# Side-chain recognition in a minibinder for a Natrinema cupin

The target is a cupin from Natrinema.

Target sequence: MRYSVVDPGDLERVDERPCDLRRLSDAAGMENVAINRFDAEPGEQLPLAYHSHETQEEVFVVLSGTLHVETPDEEFTVPQGSLFAVEPGAPQRAYNPDDADDSVSVIAVGAPAVDGDAVPYEPEE

Starting minibinder: GFYEEALRLLKDRPVELKKEIMSKSKAANLNEKQKDKIIAVIKESLAKGKSDETIKIYVMVIIDFKN

Predicted structure:
Amino acid sequence: MRYSVVDPGDLERVDERPCDLRRLSDAAGMENVAINRFDAEPGEQLPLAYHSHETQEEVFVVLSGTLHVETPDEEFTVPQGSLFAVEPGAPQRAYNPDDADDSVSVIAVGAPAVDGDAVPYEPEE
Amino acid sequence: GFYEEALRLLKDRPVELKKEIMSKSKAANLNEKQKDKIIAVIKESLAKGKSDETIKIYVMVIIDFKN
């Protein structure tokens, strides 16, 4: 397929995820980059767990709402229209806090698209 | 093999956990790196006394890298 248009609204949400996840790049047949749409209600997180990627660079582009990102070093807040970038090896957990006023909508981009790149991260107990 | 080792490590865990991990692992067409990571994370999680739900989630992180 040389060209395609993917509308997240035409996709089914992925089962057993902490928030609404739609896999855009898969639907487009892309092989080198992972592009996903996340929509998180207050109290929901984007990933299955706190994690890092060994080789993948990851960015979150905030379409609406405010994204919060927990890291070992500090908490980040990312407003609508801004991008949060994660280097390989950096642990993070992106989420929408319980007390948020609105849902948060995010496009997540990861490159390269590599199987088995994620590693769960144990935060301090 | 991988499936035999994973089942051995989880032998004392509920059938539902074993079924879920085996089913997801089988469907995922795992490469050797993923298999090694899953065995390692199961061992580490068991040694640390993690819950069945945490073990499942950590395995799923390794299987599903599209976060």

All structures and binding outcomes here come from computation, not from experiment.

## The charged edges and the end of helix 4

The first mutant of the binder, Lys50His + Asp64Ala, is a poorer predicted binder than the starting design, which serves as the reference. Lys50 originally forms a salt bridge with target Glu122, and Asp64 pairs with target Arg17 and Arg23. Alanine has no charge and histidine is mostly neutral, so both pairings are probably weakened, but the mutant cannot be placed reliably enough to tell.

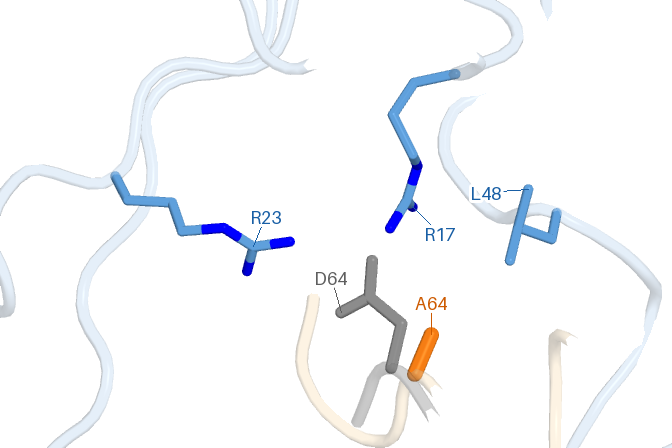
Asp64Ala near target Arg17, Arg23 and Leu48, with the old side chain gray, the new one orange and target residues blue. The close-ups each come from a single predicted structure, whose polar contacts are dashed; the description keeps to bonds found in a majority of the models.

With Asp64Glu + Phe65Tyr, predicted affinity is about unchanged, and the reference stays. Glu64 keeps the salt bridge to target Arg17 but not to Arg23. Whereas Phe65 lies against target Val114 and Asp115, Tyr65 settles among Pro47, Leu48, His51, His53 and Ala118 and hydrogen-bonds to the Leu48 backbone. Gains and losses may cancel.

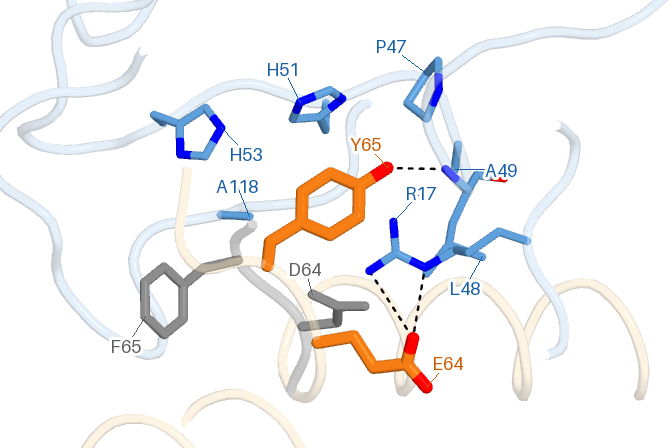
Phe65Tyr and Asp64Glu with target Arg17, Pro47, Leu48, His51, His53 and Ala118.

Asn31Arg + Lys50Asn is expected to make little difference and is not kept. Binder residue 31 only grazes target Asp115, before and after. Asn50 replaces the salt bridge to target Glu122 with a hydrogen bond, which suggests that a neutral donor can serve here.

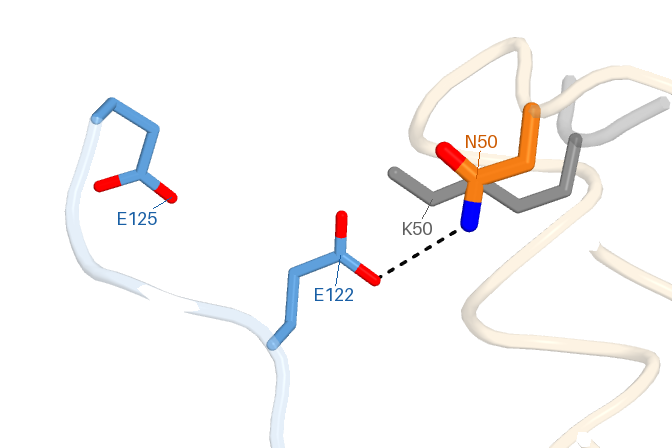
Lys50Asn beside target Glu122 and Glu125.

## The face of helix 4 and the C-terminal tail

Ile57Glu + Val61Gly decreases predicted affinity and is set aside. In the reference, Ile57 rests on target Leu48, and Val61 on target Ala118 and Pro120. The mutant has no dependable modelled position. A charge beside a leucine could be costly, as could glycine, which removes a nonpolar side chain and tends to destabilize helices.

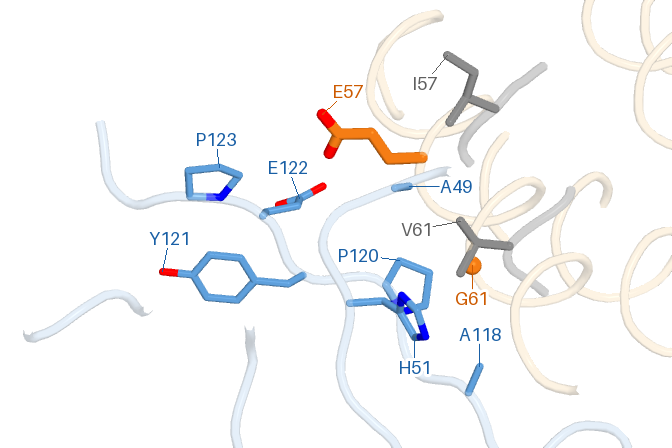
Val61Gly and Ile57Glu with target Ala49, His51, Ala118 and Pro120.

For Ile57Thr + Phe65Gln, predicted affinity increases sharply, and this mutant becomes the reference. The smaller Thr57 keeps only a light touch on target Leu48. Gln65 leaves the phenylalanine's site to lie against target Pro47, His51 and Ala118, hydrogen-bonding to the Leu48 backbone. In the binder's tail, Lys66 gains a salt bridge to target Asp115 and a backbone hydrogen bond to Gln56, while Asn67 bonds to the target's Ala34 backbone.

A slim, polar side chain plausibly suits this partly polar site and lets the tail settle. Tyr65 made similar contacts without a net gain, however, and neither new mutation is tested alone.

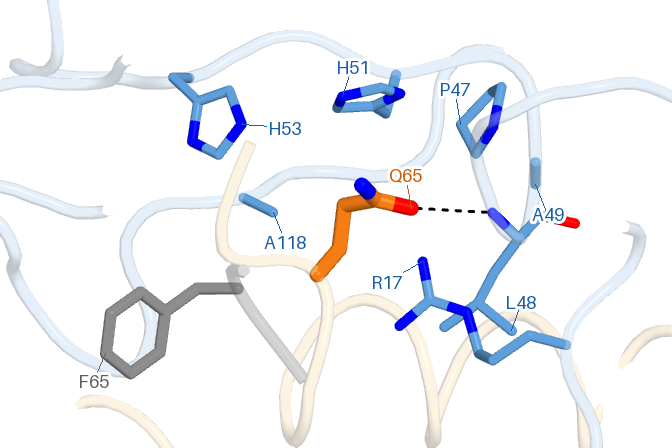
Phe65Gln among target Pro47, Leu48, His51 and Ala118.

Lys33Arg + Val61Ala is expected to hurt badly and is dropped. Lys33 pairs with target Glu54, a role that arginine could in principle fill. Alanine offers less surface than valine to target Ala118 and Pro120, making it the likelier cause, though the mutant's placement is too uncertain to show this.

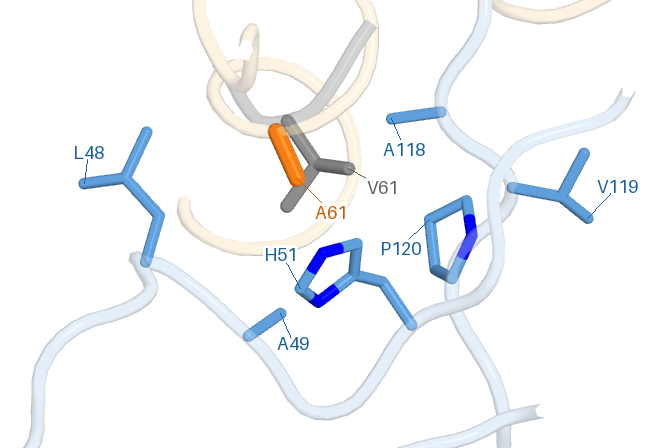
Val61Ala facing target Ala118, Val119 and Pro120.

A much poorer predicted binder results from Asn31Lys + Lys66Leu, so the reference holds. Lys31 makes fuller contact with target Asp115 than asparagine does. Leu66, however, loses the salt bridge to Asp115 and the backbone bond to Gln56, and merely brushes target Arg17, Arg23 and His53. Binder Gln65 also loses its hold on target Pro47, Leu48 and His51. The lysine at 66 may help position the whole tail, despite lying near the like charge of Arg23.

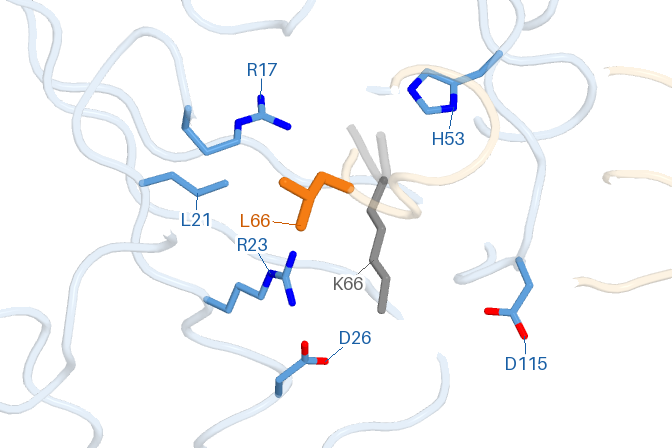
Lys66Leu near target Arg17, Arg23, His53 and Asp115.

Predicted affinity decreases with Val41Leu + Gln65Gly, which is not retained. Leu41 reaches target Pro120 more fully than valine does, but Gly65 gives up the glutamine's hydrogen bond and most of its packing. Binder Asn67 trades its bonds to target Ala34 and Asn36 for one to Glu58. An emptied site and a more flexible tail probably outweigh the added leucine contact.

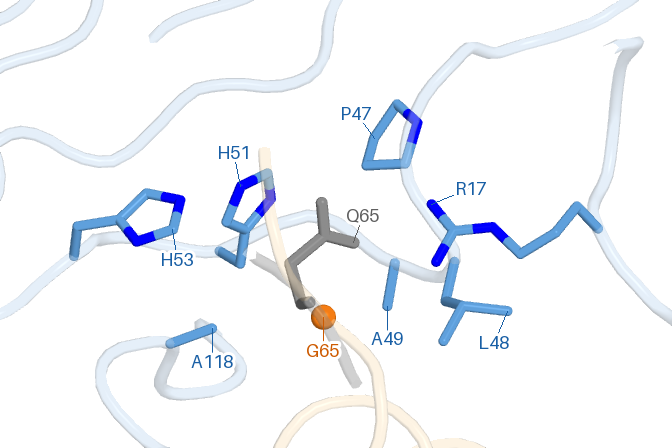
Gln65Gly with target Pro47, Leu48, His51, His53 and Ala118.

## Around the target's C-terminal stretch and the binder's tip

Glu20Asp + Lys37Glu is expected to hurt, leaving the reference in place. Shortening binder residue 20 withdraws an acid from target Glu16, which should be harmless or useful. Lys37, though, pairs with target Glu54 and donates hydrogen bonds to the backbone of Gly116 and Ala118. Glutamate can do neither and sets a like charge beside Glu54, the probable source of the loss.

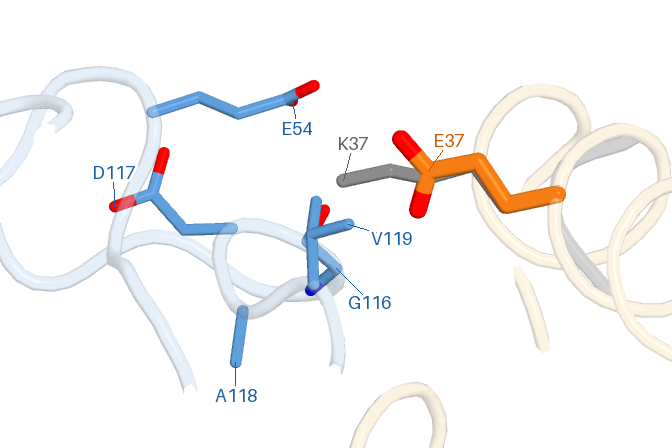
Lys37Glu beside target Glu54, Gly116 and Ala118.

Asn31Arg + Tyr58Thr brings a large decrease in predicted affinity and is discarded. Binder Tyr58 lies across target Pro120 and Glu122 and hydrogen-bonds to the latter, a span that threonine is probably too short to cover. No trustworthy arrangement emerges for the mutant, but Arg31 was tolerated in an earlier pair, so suspicion falls on the lost ring.

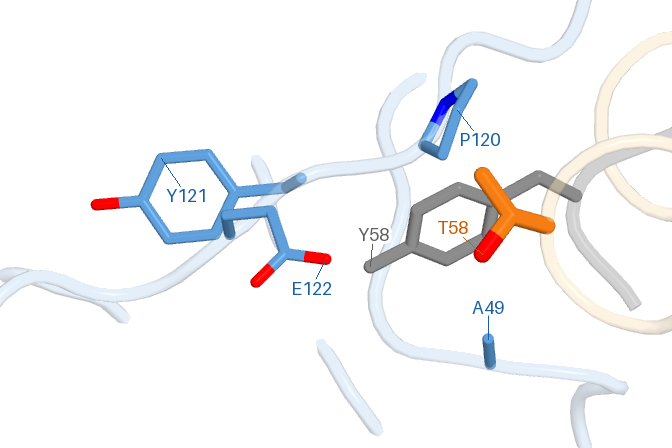
Tyr58Thr near target Pro120 and Glu122.

Asp36Thr + Asn67Ala is a better predicted binder and takes over as the reference. Binder residue 36 has no lasting target contact in either form. Asn67 hydrogen-bonds to target Ala34 and Asn36 and rests against Glu58 and Ala108. Ala67 bonds to Asn36 through its backbone and nestles against target Glu58 and Val109. A small terminal residue may fit these strands more easily, or removing Asp36 may ease repulsion from an acidic target. The contacts do not settle the matter.

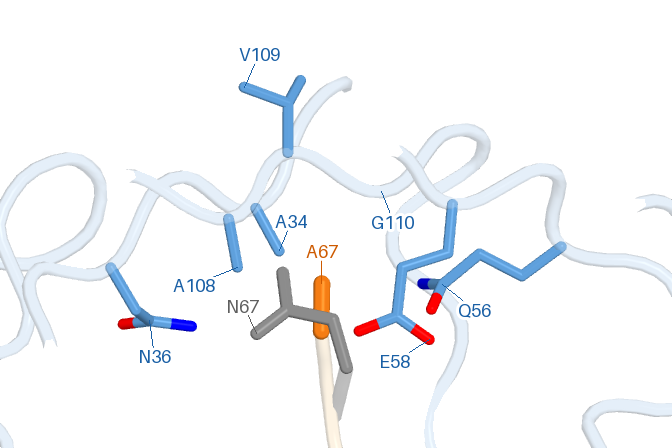
Asn67Ala against target Ala34, Asn36, Glu58, Ala108 and Val109.

## The target's arginine pair and neighboring sites

Predicted affinity decreases steeply for Asp64Val + Gln65His, and the reference is unchanged. His65 preserves the glutamine's packing and its hydrogen bond to the target's Leu48 backbone. Val64 forfeits the salt bridges to target Arg17 and Arg23, along with a backbone bond to Arg17. Leaving these arginines without their acidic partner is the most evident explanation, although histidine may carry a cost of its own.

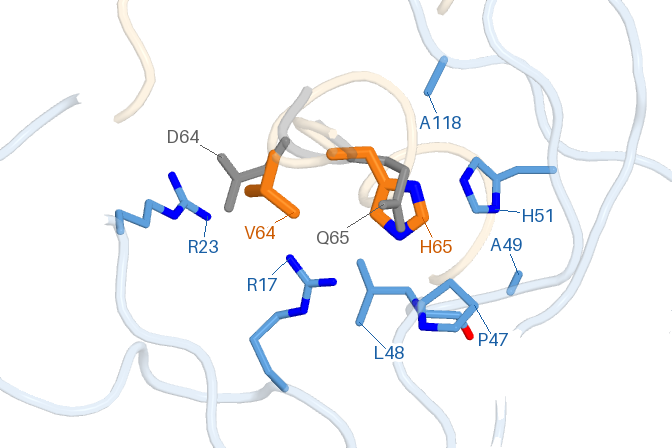
Gln65His and Asp64Val with target Arg17, Arg23, Pro47, Leu48 and His51.

Lys37Leu + Asp64Tyr is a poorer predicted binder and goes no further. Leu37 finds target Val119 but loses the lysine's bonds to Glu54, Gly116 and Ala118. Tyr64 keeps the backbone bond to target Arg17 without the salt bridges. New nonpolar contacts, including binder Ile62 against target Pro120, apparently cannot repay the lost charge pairing.

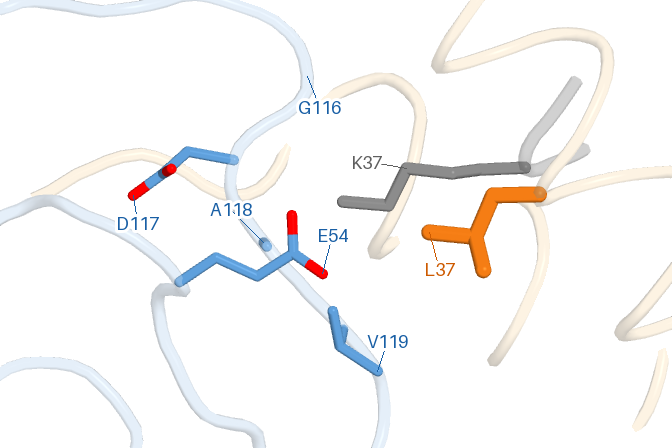
Lys37Leu with target Glu54, Gly116, Ala118 and Val119.

Met60Leu + Gln65Val is expected to hurt severely and is left behind. Binder residue 60 only skims target Leu48 in either form. Val65 keeps the contact with target Ala118 but loses Pro47, His51 and the hydrogen bond to Leu48. The change at 65 probably matters more, since valine is short, branched and has no side-chain donor.

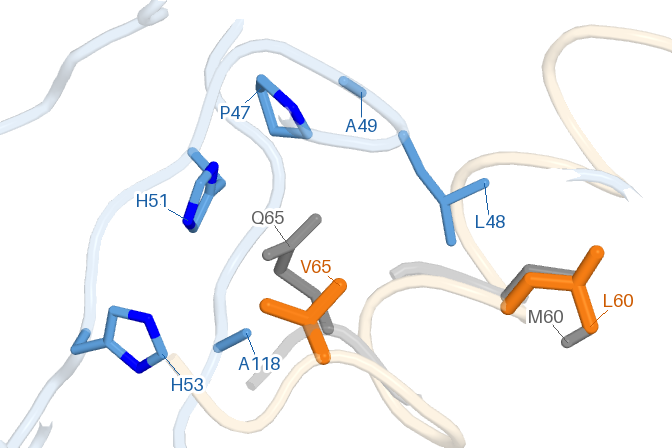
Gln65Val and Met60Leu near target Pro47, Leu48, His51 and Ala118.

## Where helices 3 and 4 meet target Pro120

With Lys33Leu + Tyr58Trp, predicted affinity increases, and the mutant becomes the reference. Leu33 gives up salt bridges to target Glu54 and Asp117 and only grazes Asp115 and Gly116. Trp58 still covers target Pro120 and Glu122, though without the tyrosine's hydrogen bond. Binder Val41 now presses on Pro120, and binder Asn31 bonds to the target's Asp115 backbone. The broader ring may cover the proline better, but its share of the gain is not isolated.

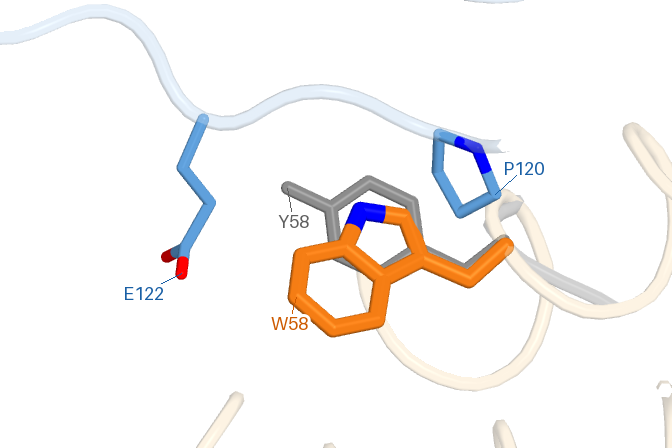
Tyr58Trp against target Pro120 and Glu122.

Asn31His + Val61Ser greatly decreases predicted affinity and is not adopted. The mutations replace the asparagine bonded to target Asp115 and put a small polar group where valine meets target Ala118 and Pro120. The modelled complex is too uncertain to read contacts from. Still, the result echoes the Gly61 and Ala61 mutants, suggesting that this position needs nonpolar bulk.

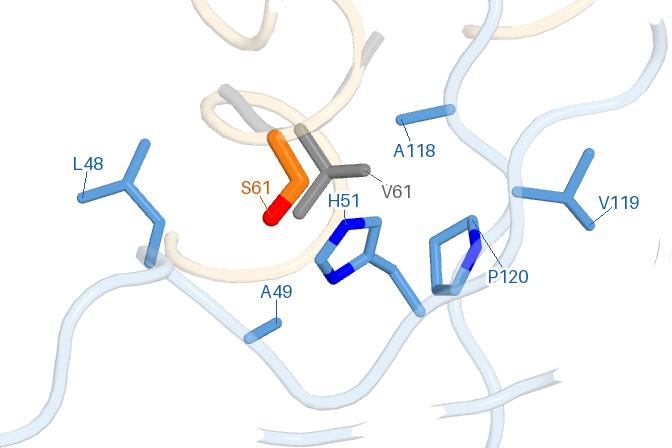
Val61Ser facing target Ala118, Val119 and Pro120.

## What the target favors

The best design carries Lys33Leu + Asp36Thr + Ile57Thr + Tyr58Trp + Phe65Gln + Asn67Ala. It is a far better predicted binder than the start, with a confidently modelled interface.

Final sequence: GFYEEALRLLKDRPVELKKEIMSKSKAANLNELQKTKIIAVIKESLAKGKSDETIKTWVMVIIDQKA

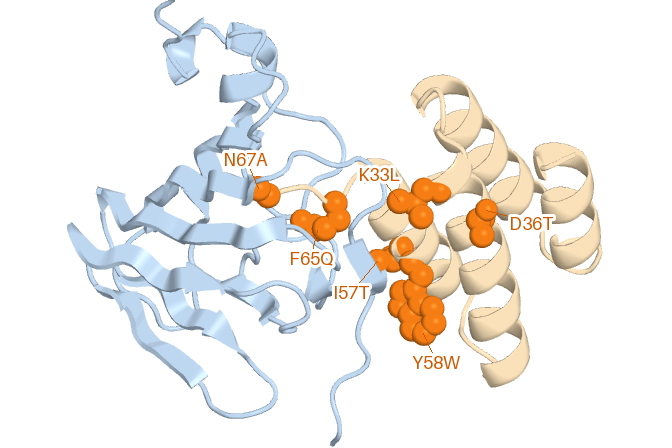
The final complex, with the target pale blue, the binder pale orange and side chains that differ from the start as orange spheres.

Because the mutations come in pairs, each preference is an inference. The predictions favor nonpolar cover for target Ala118 and Pro120, supplied by binder Val61 and a large aromatic at 58, with support from Val41. They also favor well-placed charges: binder Lys37 at target Glu54 and the nearby backbone, an acid at binder 64 for target Arg17 and Arg23, and binder Lys66 at target Asp115.

At binder 65, the best predicted results come with glutamine, which lies against target Pro47 and His51 while bonding to the Leu48 backbone. Threonine at 57 and alanine at 67 accompany predicted gains, and the salt bridges of binder Lys33 and Lys50 appear dispensable.

The predictions argue against shrinking binder residues 58 or 61, placing glycine or valine at 65, removing the charges at 37, 64 or 66, and bringing an acid up to target Glu54.